Target, a DUF4224 domain-containing protein: MNFTITEAEVIRLTGYSRQQLRRLRQGFAQNKGGKEYVADPVLRQGIDWQRYGRAVLYNDCVIGLLMIRKDGA

Starting nanobody, numbered sequentially along the chain: QVQLQESGGGLVQAGGSLRLSCAASGRTSSILIMGWFRQAPGKEREFVAAILWSNGKTYDADSVKGRFAISRDNAKNTVYLQMNSLKPEDTAVYYCAALGIIKYYGSRVRITYWGQGTQVTVSS

Folding the sequences together gives this model.
Amino acid sequence: MNFTITEAEVIRLTGYSRQQLRRLRQGFAQNKGGKEYVADPVLRQGIDWQRYGRAVLYNDCVIGLLMIRKDGA
Amino acid sequence: QVQLQESGGGLVQAGGSLRLSCAASGRTSSILIMGWFRQAPGKEREFVAAILWSNGKTYDADSVKGRFAISRDNAKNTVYLQMNSLKPEDTAVYYCAALGIIKYYGSRVRITYWGQGTQVTVSS
Repeated sequence: MNFTITEAEVIRLTGYSRQQLRRLRQGFAQNKGGKEYVADPVLRQGIDWQRYGRAVLYNDCVIGLLMIRKDGA
Repeated sequence: QVQLQESGGGLVQAGGSLRLSCAASGRTSSILIMGWFRQAPGKEREFVAAILWSNGKTYDADSVKGRFAISRDNAKNTVYLQMNSLKPEDTAVYYCAALGIIKYYGSRVRITYWGQGTQVTVSS
């Protein structure tokens, strides 16, 4: 697996925000107004992305995954 | 608003080559990335390759690196996929895709346009 695309480049190419990408890597859970909002991770560590020290790098396939996802979800 | 038309699919023997084409028409100025996906029977649609429209940088799936090459002709709003050293596992319907970003009520909205697909069959 090659992880060569920086997070800044993914943001520039796809229009996703850094926060959206973090949520796709980690998932999230929060409670608002008594309702629980939970999302599981979408991107797989070691396959789609990997951490190298402080940097997160992405495989080329992430460009394709982000092209497929619907806006507004 | 963007229409994509694929061509160049067909039947080829293992080890052979094919060249796919995808012509974009309509409101093509909004396109940021064009690329190719494929879907074999019983499998999920998978990324093959993409090219950034502004500067021609390419991105390739690991499964096709060194065998497939995406390229473009800006004058014709056309991308190509050169497929070499084809294997039976490359058999799939190949789809052209384009990612555009438009403004809608002050927000940026991502839209992906799809072609109808072209069949590639690689025989052993």

All structures and effects described here are a model's predictions, plausible but untested by experiment.

## Mutant 1

Q: Would I regret ordering L32V, Y59N and L99F together?

A: Probably; predicted binding is far worse than for the starting design, our first incumbent. There, Y59 in CDR2 lies against target I5, L13, D60 and I63 and hydrogen-bonds to E9. L32 in CDR1 grazes target L13, and L99 in CDR3 rests on target M67. The mutant has no reliable pose. Losing the tyrosine ring is a plausible cause, though not an isolated one.

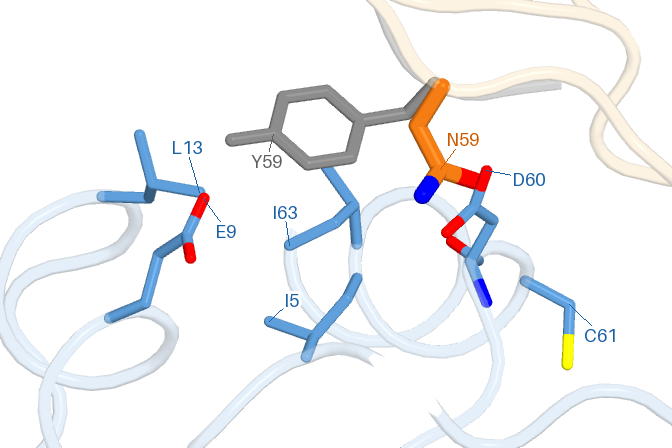
Y59N overlaid on the incumbent's pose near target I5, E9, L13 and I63, with the old side chain gray, the new one orange and target residues blue. Dashes in these pictures mark polar contacts in a single prediction; the discussion ignores those that don't recur across predictions.

## Mutant 2

Q: How does Y59A with A98F stack up against the incumbent?

A: Far behind in predicted binding, with no dependable pose. Alanine removes both the ring and the hydroxyl of Y59. Phenylalanine may also crowd the CDR3 position where A98 just brushes target M67.

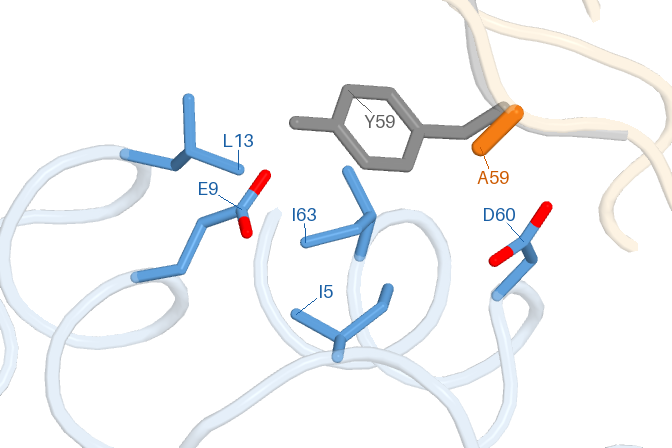
Y59A overlaid on the incumbent's pose near target I5, E9, L13 and I63.

## Mutant 3

Q: True or false: with R108K, the nanobody no longer binds as well as the incumbent.

A: False; it is predicted to bind about as well. Neither side chain at this CDR3 position makes lasting contact with the target, and the charge is preserved. The incumbent stays.

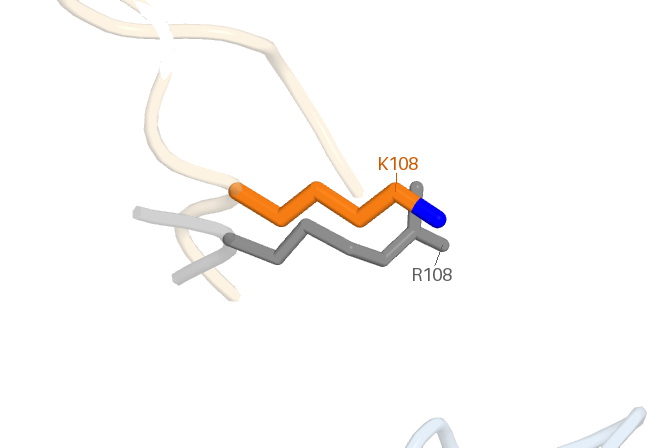
R108K, with no target residue close enough to draw.

## Mutant 4

Q: Is Y59N with A98Y an order I'd regret?

A: Probably; modelled binding drops sharply, and the pose is uncertain. Asparagine can hydrogen-bond, but is likely too short and polar to replace a ring covering target I5, L13 and I63. The added bulk at binder position 98 could contribute too.

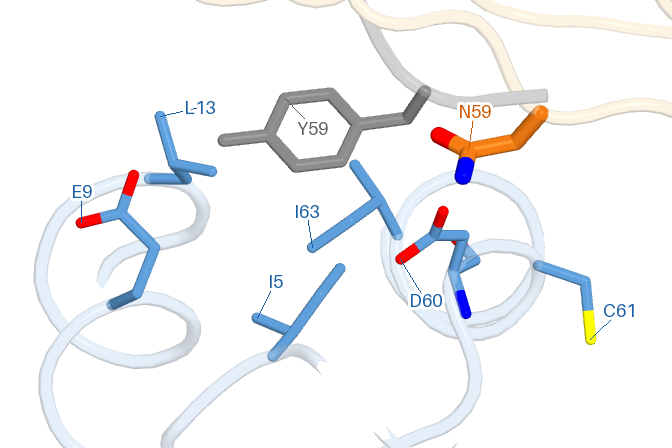
Y59N near target I5, E9, L13 and I63.

## Mutant 5

Q: Where does L52I with Y59N stand against the incumbent?

A: Far behind in computed binding, without a convincing pose. L52 in CDR2 leans on target L13, and isoleucine keeps its size and hydrophobicity. Suspicion therefore falls mainly on Y59N.

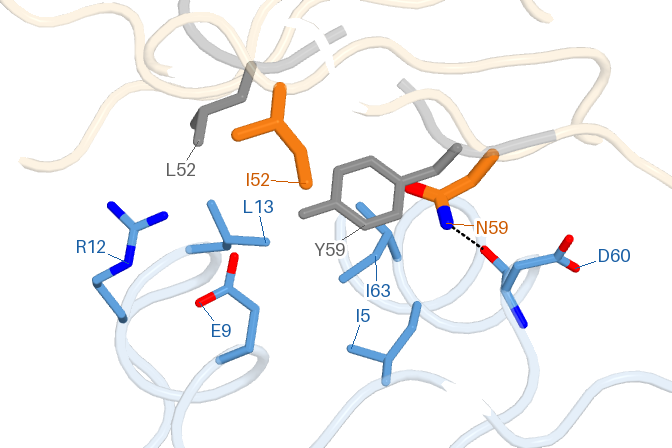
Y59N and L52I near target E9, R12, L13 and I63.

## Mutant 6

Q: True or false: R110L leaves the nanobody binding less well than the incumbent.

A: True; predicted binding is weaker, and no pose is trustworthy. R110 in CDR3 hydrogen-bonds to the backbone of target T14, L66 and R69 and forms a salt bridge with D71. Leucine's side chain can do neither, which probably explains the loss.

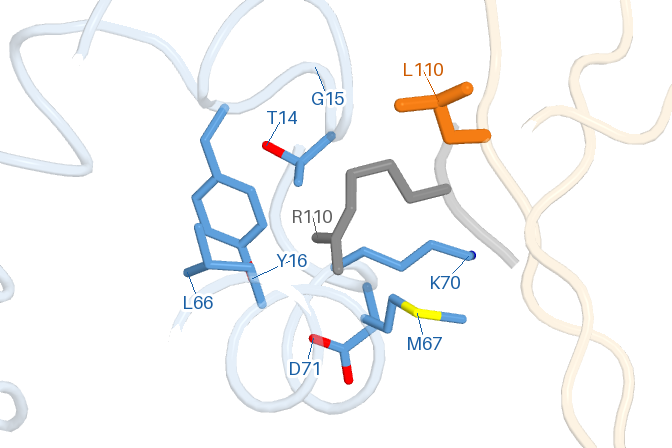
R110L near target T14, L66 and D71.

## Mutant 7

Q: Would ordering Y59R with A98K be cause for regret?

A: Probably; expected binding is much poorer, and the model cannot settle on a pose. Arginine might seem to suit target E9 and D60, but it likely covers the neighboring hydrophobic residues poorly. Lysine also puts a charge near target M67.

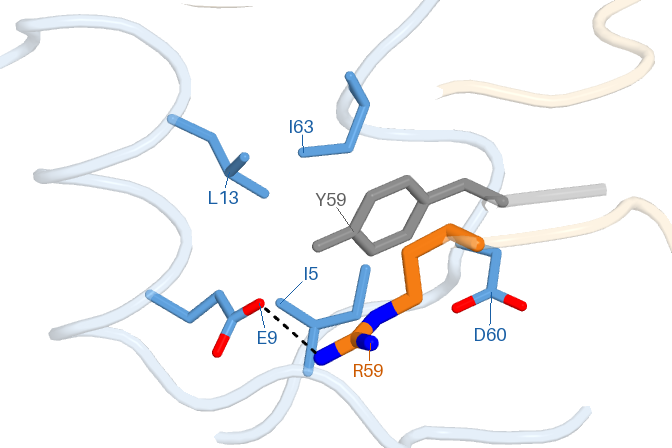
Y59R near target E9, L13, D60 and I63.

## Mutant 8

Q: How does R110K compare with the incumbent?

A: Roughly level in predicted binding, so arginine stays. Lysine keeps the hydrogen bonds to the backbone of target L66 and R69 and lies against Y16 and D71. It loses the T14 bond and the D71 salt bridge, suggesting that a long, positive hydrogen-bond donor matters more than that particular ion pair.

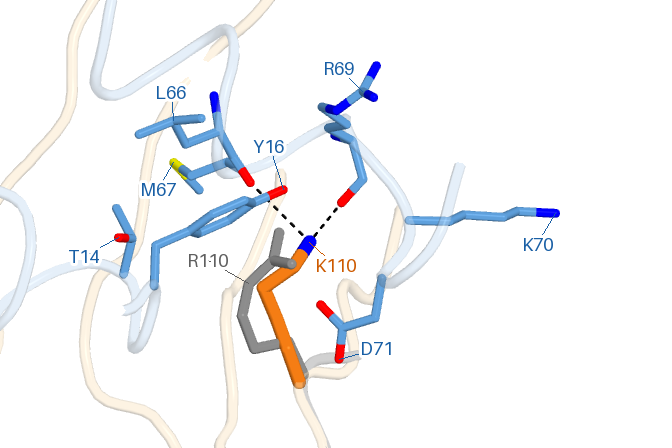
R110K near target Y16, L66, R69 and D71.

## Mutant 9

Q: True or false: with I101K, R110L and T112K, binding falls short of the incumbent's.

A: True; it is predicted to fall far short, with no reliable pose. All three lie in CDR3. R110L is already costly alone, and T112K may disturb threonine's hydrogen bond to the target M67 backbone. I101 has no persistent contact to lose.

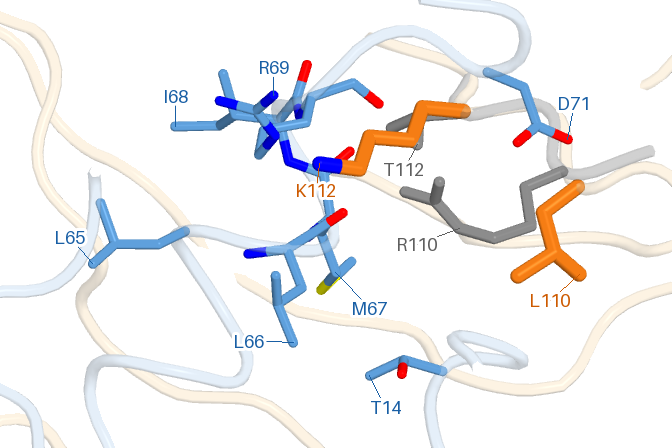
R110L and T112K overlaid on the incumbent's pose near target T14, L66, M67 and D71.

## Mutant 10

Q: Would I regret ordering I33L, R108K and I111R together?

A: No; predicted binding improves greatly, and this becomes the incumbent. In CDR1, I33 rests on target M67, whereas leucine reaches L13 as well. K108 stays clear of the target, and R111 in CDR3 only skims target K70. Binder R110 shifts, trading its T14 hydrogen bond and D71 salt bridge for bonds to the target R12 and L13 backbone. Better hydrophobic fit at position 33 is plausible, but the gain belongs to the set.

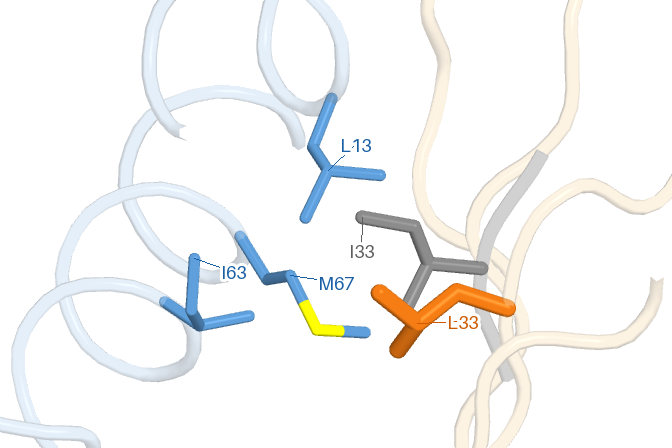
I33L near target L13, I63 and M67.

## Mutant 11

Q: How does L99W with R110S measure up to the incumbent?

A: Far behind in modelled binding. Tryptophan extends leucine's contact with target M67 to L13 and T14. Serine, however, loses arginine's backbone hydrogen bonds and hardly reaches target D71, while binder T112 loses its packing against M67. The larger ring apparently cannot compensate, and may itself fit poorly.

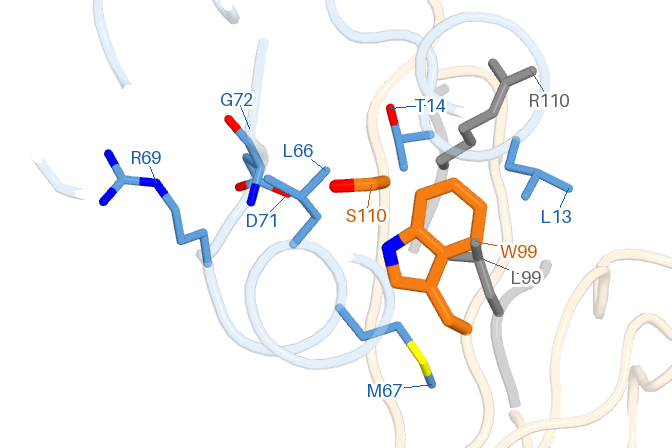
R110S and L99W near target L13, T14, M67 and D71.

## Mutant 12

Q: True or false: Y59R with T112Y binds less well than the incumbent.

A: True; predicted binding is much weaker, and the pose is unresolved. Y59's ring and its bond to target E9 are gone again. Tyrosine may also be too large where T112 nestles against target M67.

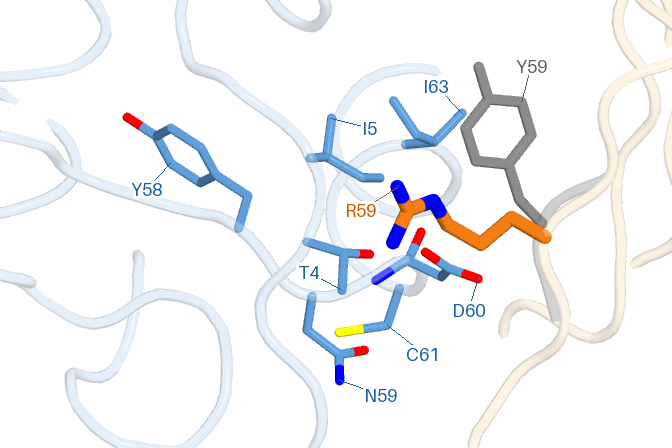
Y59R overlaid on the incumbent's pose near target I5, D60 and I63.

## Mutant 13

Q: Is L33A with G100A something I'd regret ordering?

A: Probably; computed binding is far worse. A33 loses target M67 and scarcely meets L13, likely leaving a hydrophobic gap. Binder R110 also swaps its bonds to the target R12 and L13 backbone for one to L66. Position 100 in CDR3 has no stable contact either way, though losing glycine could affect the loop's shape.

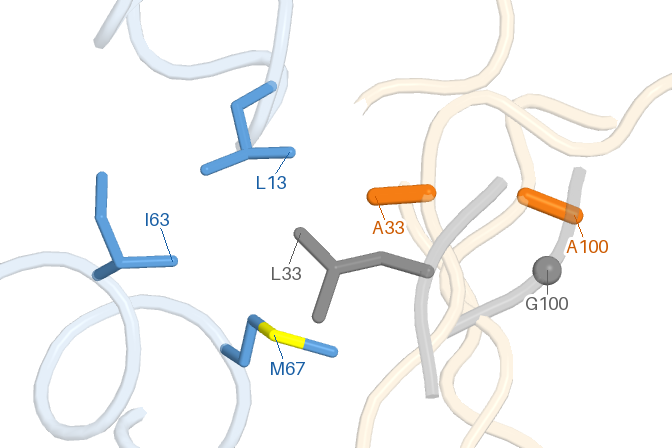
L33A and G100A near target L13, I63 and M67.

## Mutant 14

Q: How does Y59V with R110Y stack up against the incumbent?

A: Far behind in predicted binding, with no credible pose. Valine is hydrophobic but cannot hydrogen-bond to target E9 as Y59 does. Tyrosine at 110 lacks arginine's charge and multiple donors for the target backbone. Either could be responsible.

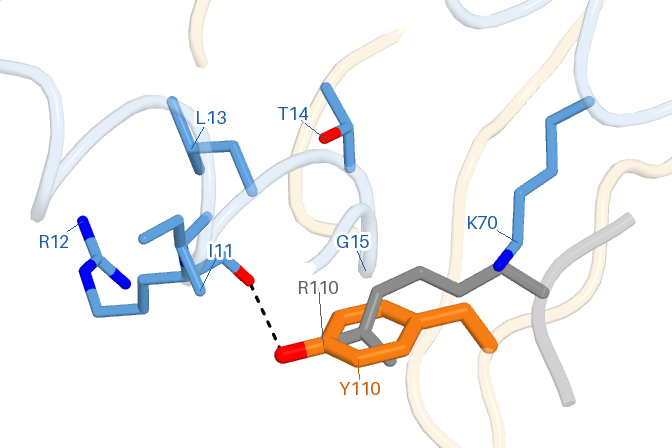
R110Y near target R12, L13, T14 and K70.

## Mutant 15

Q: True or false: with L52S and N55D, the nanobody no longer matches the incumbent's binding.

A: False; it is predicted to bind better, and both CDR2 mutations carry forward. Position 52 only grazes target L13 before and after. N55 has no regular contact, and D55 sits near the like charge of target E9. Elsewhere, binder L99 gains target T14, and R110 exchanges its R12 and L13 bonds for contacts with target Y16 and D71. The mutated residues' own contacts don't explain the gain.

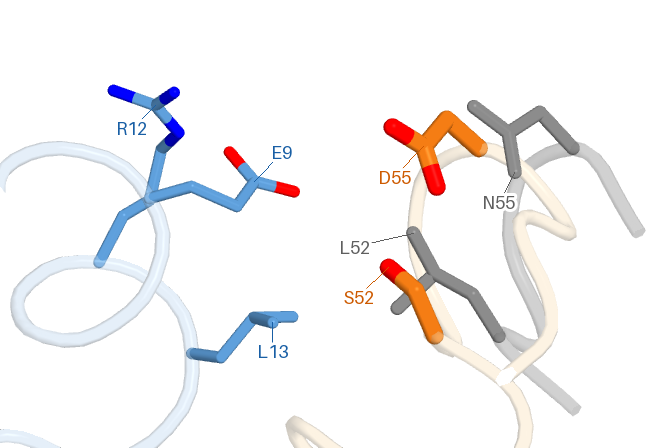
L52S and N55D near target E9, R12 and L13.

## Mutant 16

Q: Would I regret ordering L33K, A97P and L99F together?

A: Probably; expected binding falls steeply, and no pose is reliable. Lysine brings charge to where L33 now lies against target L13, I63 and M67. Proline may distort the base of CDR3, where A97 brushes target M67, and phenylalanine may alter L99's fit against T14 and M67.

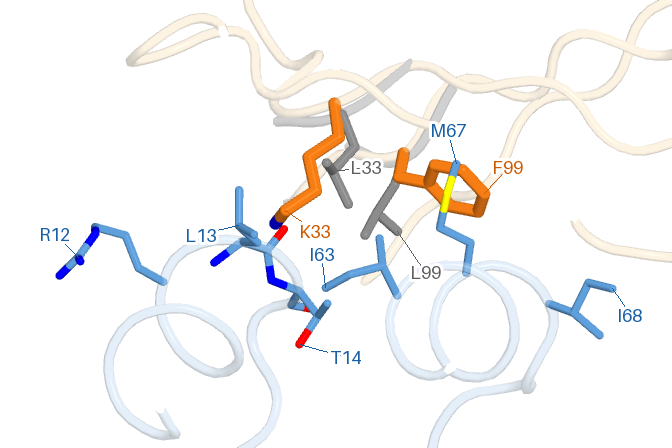
L33K and L99F overlaid on the incumbent's pose near target L13, T14, I63 and M67.

## Mutant 17

Q: Where does L33F with R111I stand against the incumbent?

A: Far behind in predicted binding. F33 meets target L13, I63 and M67 just as leucine does, and neither residue at 111 holds a contact, so the contacts offer no explanation. The ring may fit less well, or R111 may help indirectly.

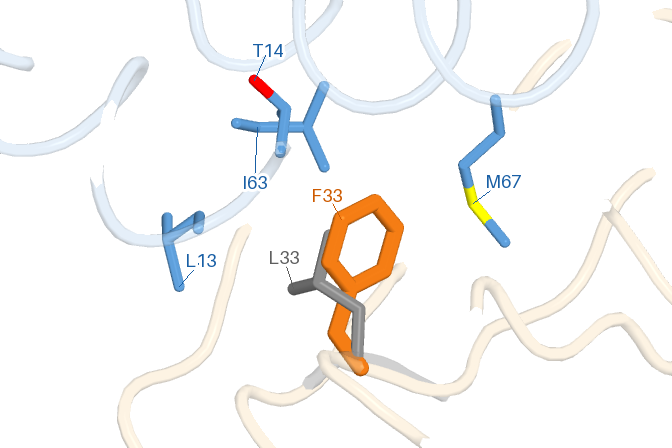
L33F near target L13, I63 and M67.

## Mutant 18

Q: True or false: L32T leaves binding weaker than the incumbent's.

A: False; predicted binding improves, and the mutation is kept. L32 only brushes target R12 and L13, while threonine hydrogen-bonds to the L13 backbone. Binder I101 now rests on target T14, and R110 gains bonds to the target T14 and R69 backbone while losing its backbone bond to D71. A small polar residue seems to make better use of this edge.

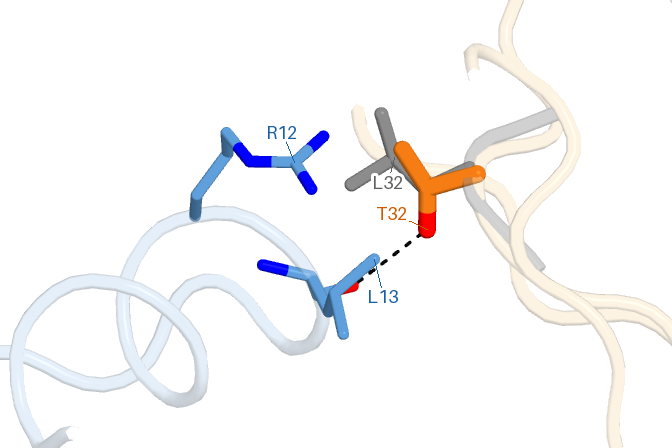
L32T near target R12 and L13.

## What the target wants

Mutant 18 is the best design overall. It carries L32T, I33L, L52S, N55D, R108K and I111R, has a confidently modelled interface, and is predicted to bind far better than the start.

Final sequence: QVQLQESGGGLVQAGGSLRLSCAASGRTSSITLMGWFRQAPGKEREFVAAISWSDGKTYDADSVKGRFAISRDNAKNTVYLQMNSLKPEDTAVYYCAALGIIKYYGSKVRRTYWGQGTQVTVSS

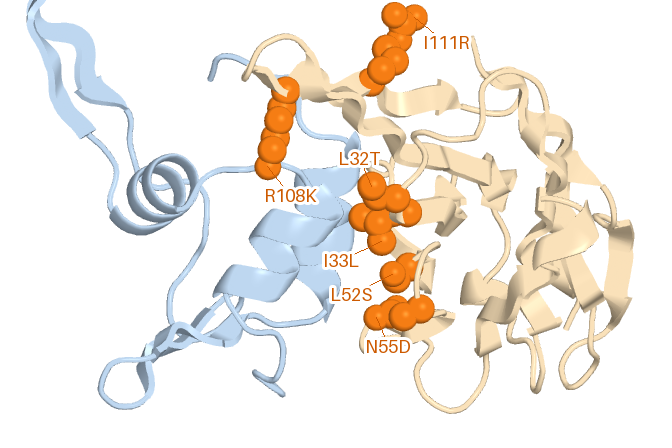
The final complex, with the target pale blue, the nanobody pale orange and side chains that differ from the start as orange spheres.

The predictions favor hydrophobic cover for target L13, I63, M67 and I68, supplied by binder L33, Y59 and L99 and framework F37 and W114, with F47 against target C61 and G64. Around that core they favor polar partners: T32 and T112 for the target backbone, and arginine, or probably lysine, at 110. Binder D55, K57 and K65 form salt bridges with target R12, E9 and D60, respectively.

The predictions argue against leucine at 110. They also discourage replacing Y59, enlarging A98, or putting alanine, lysine or phenylalanine at 33, although each of those changes appears only alongside other mutations.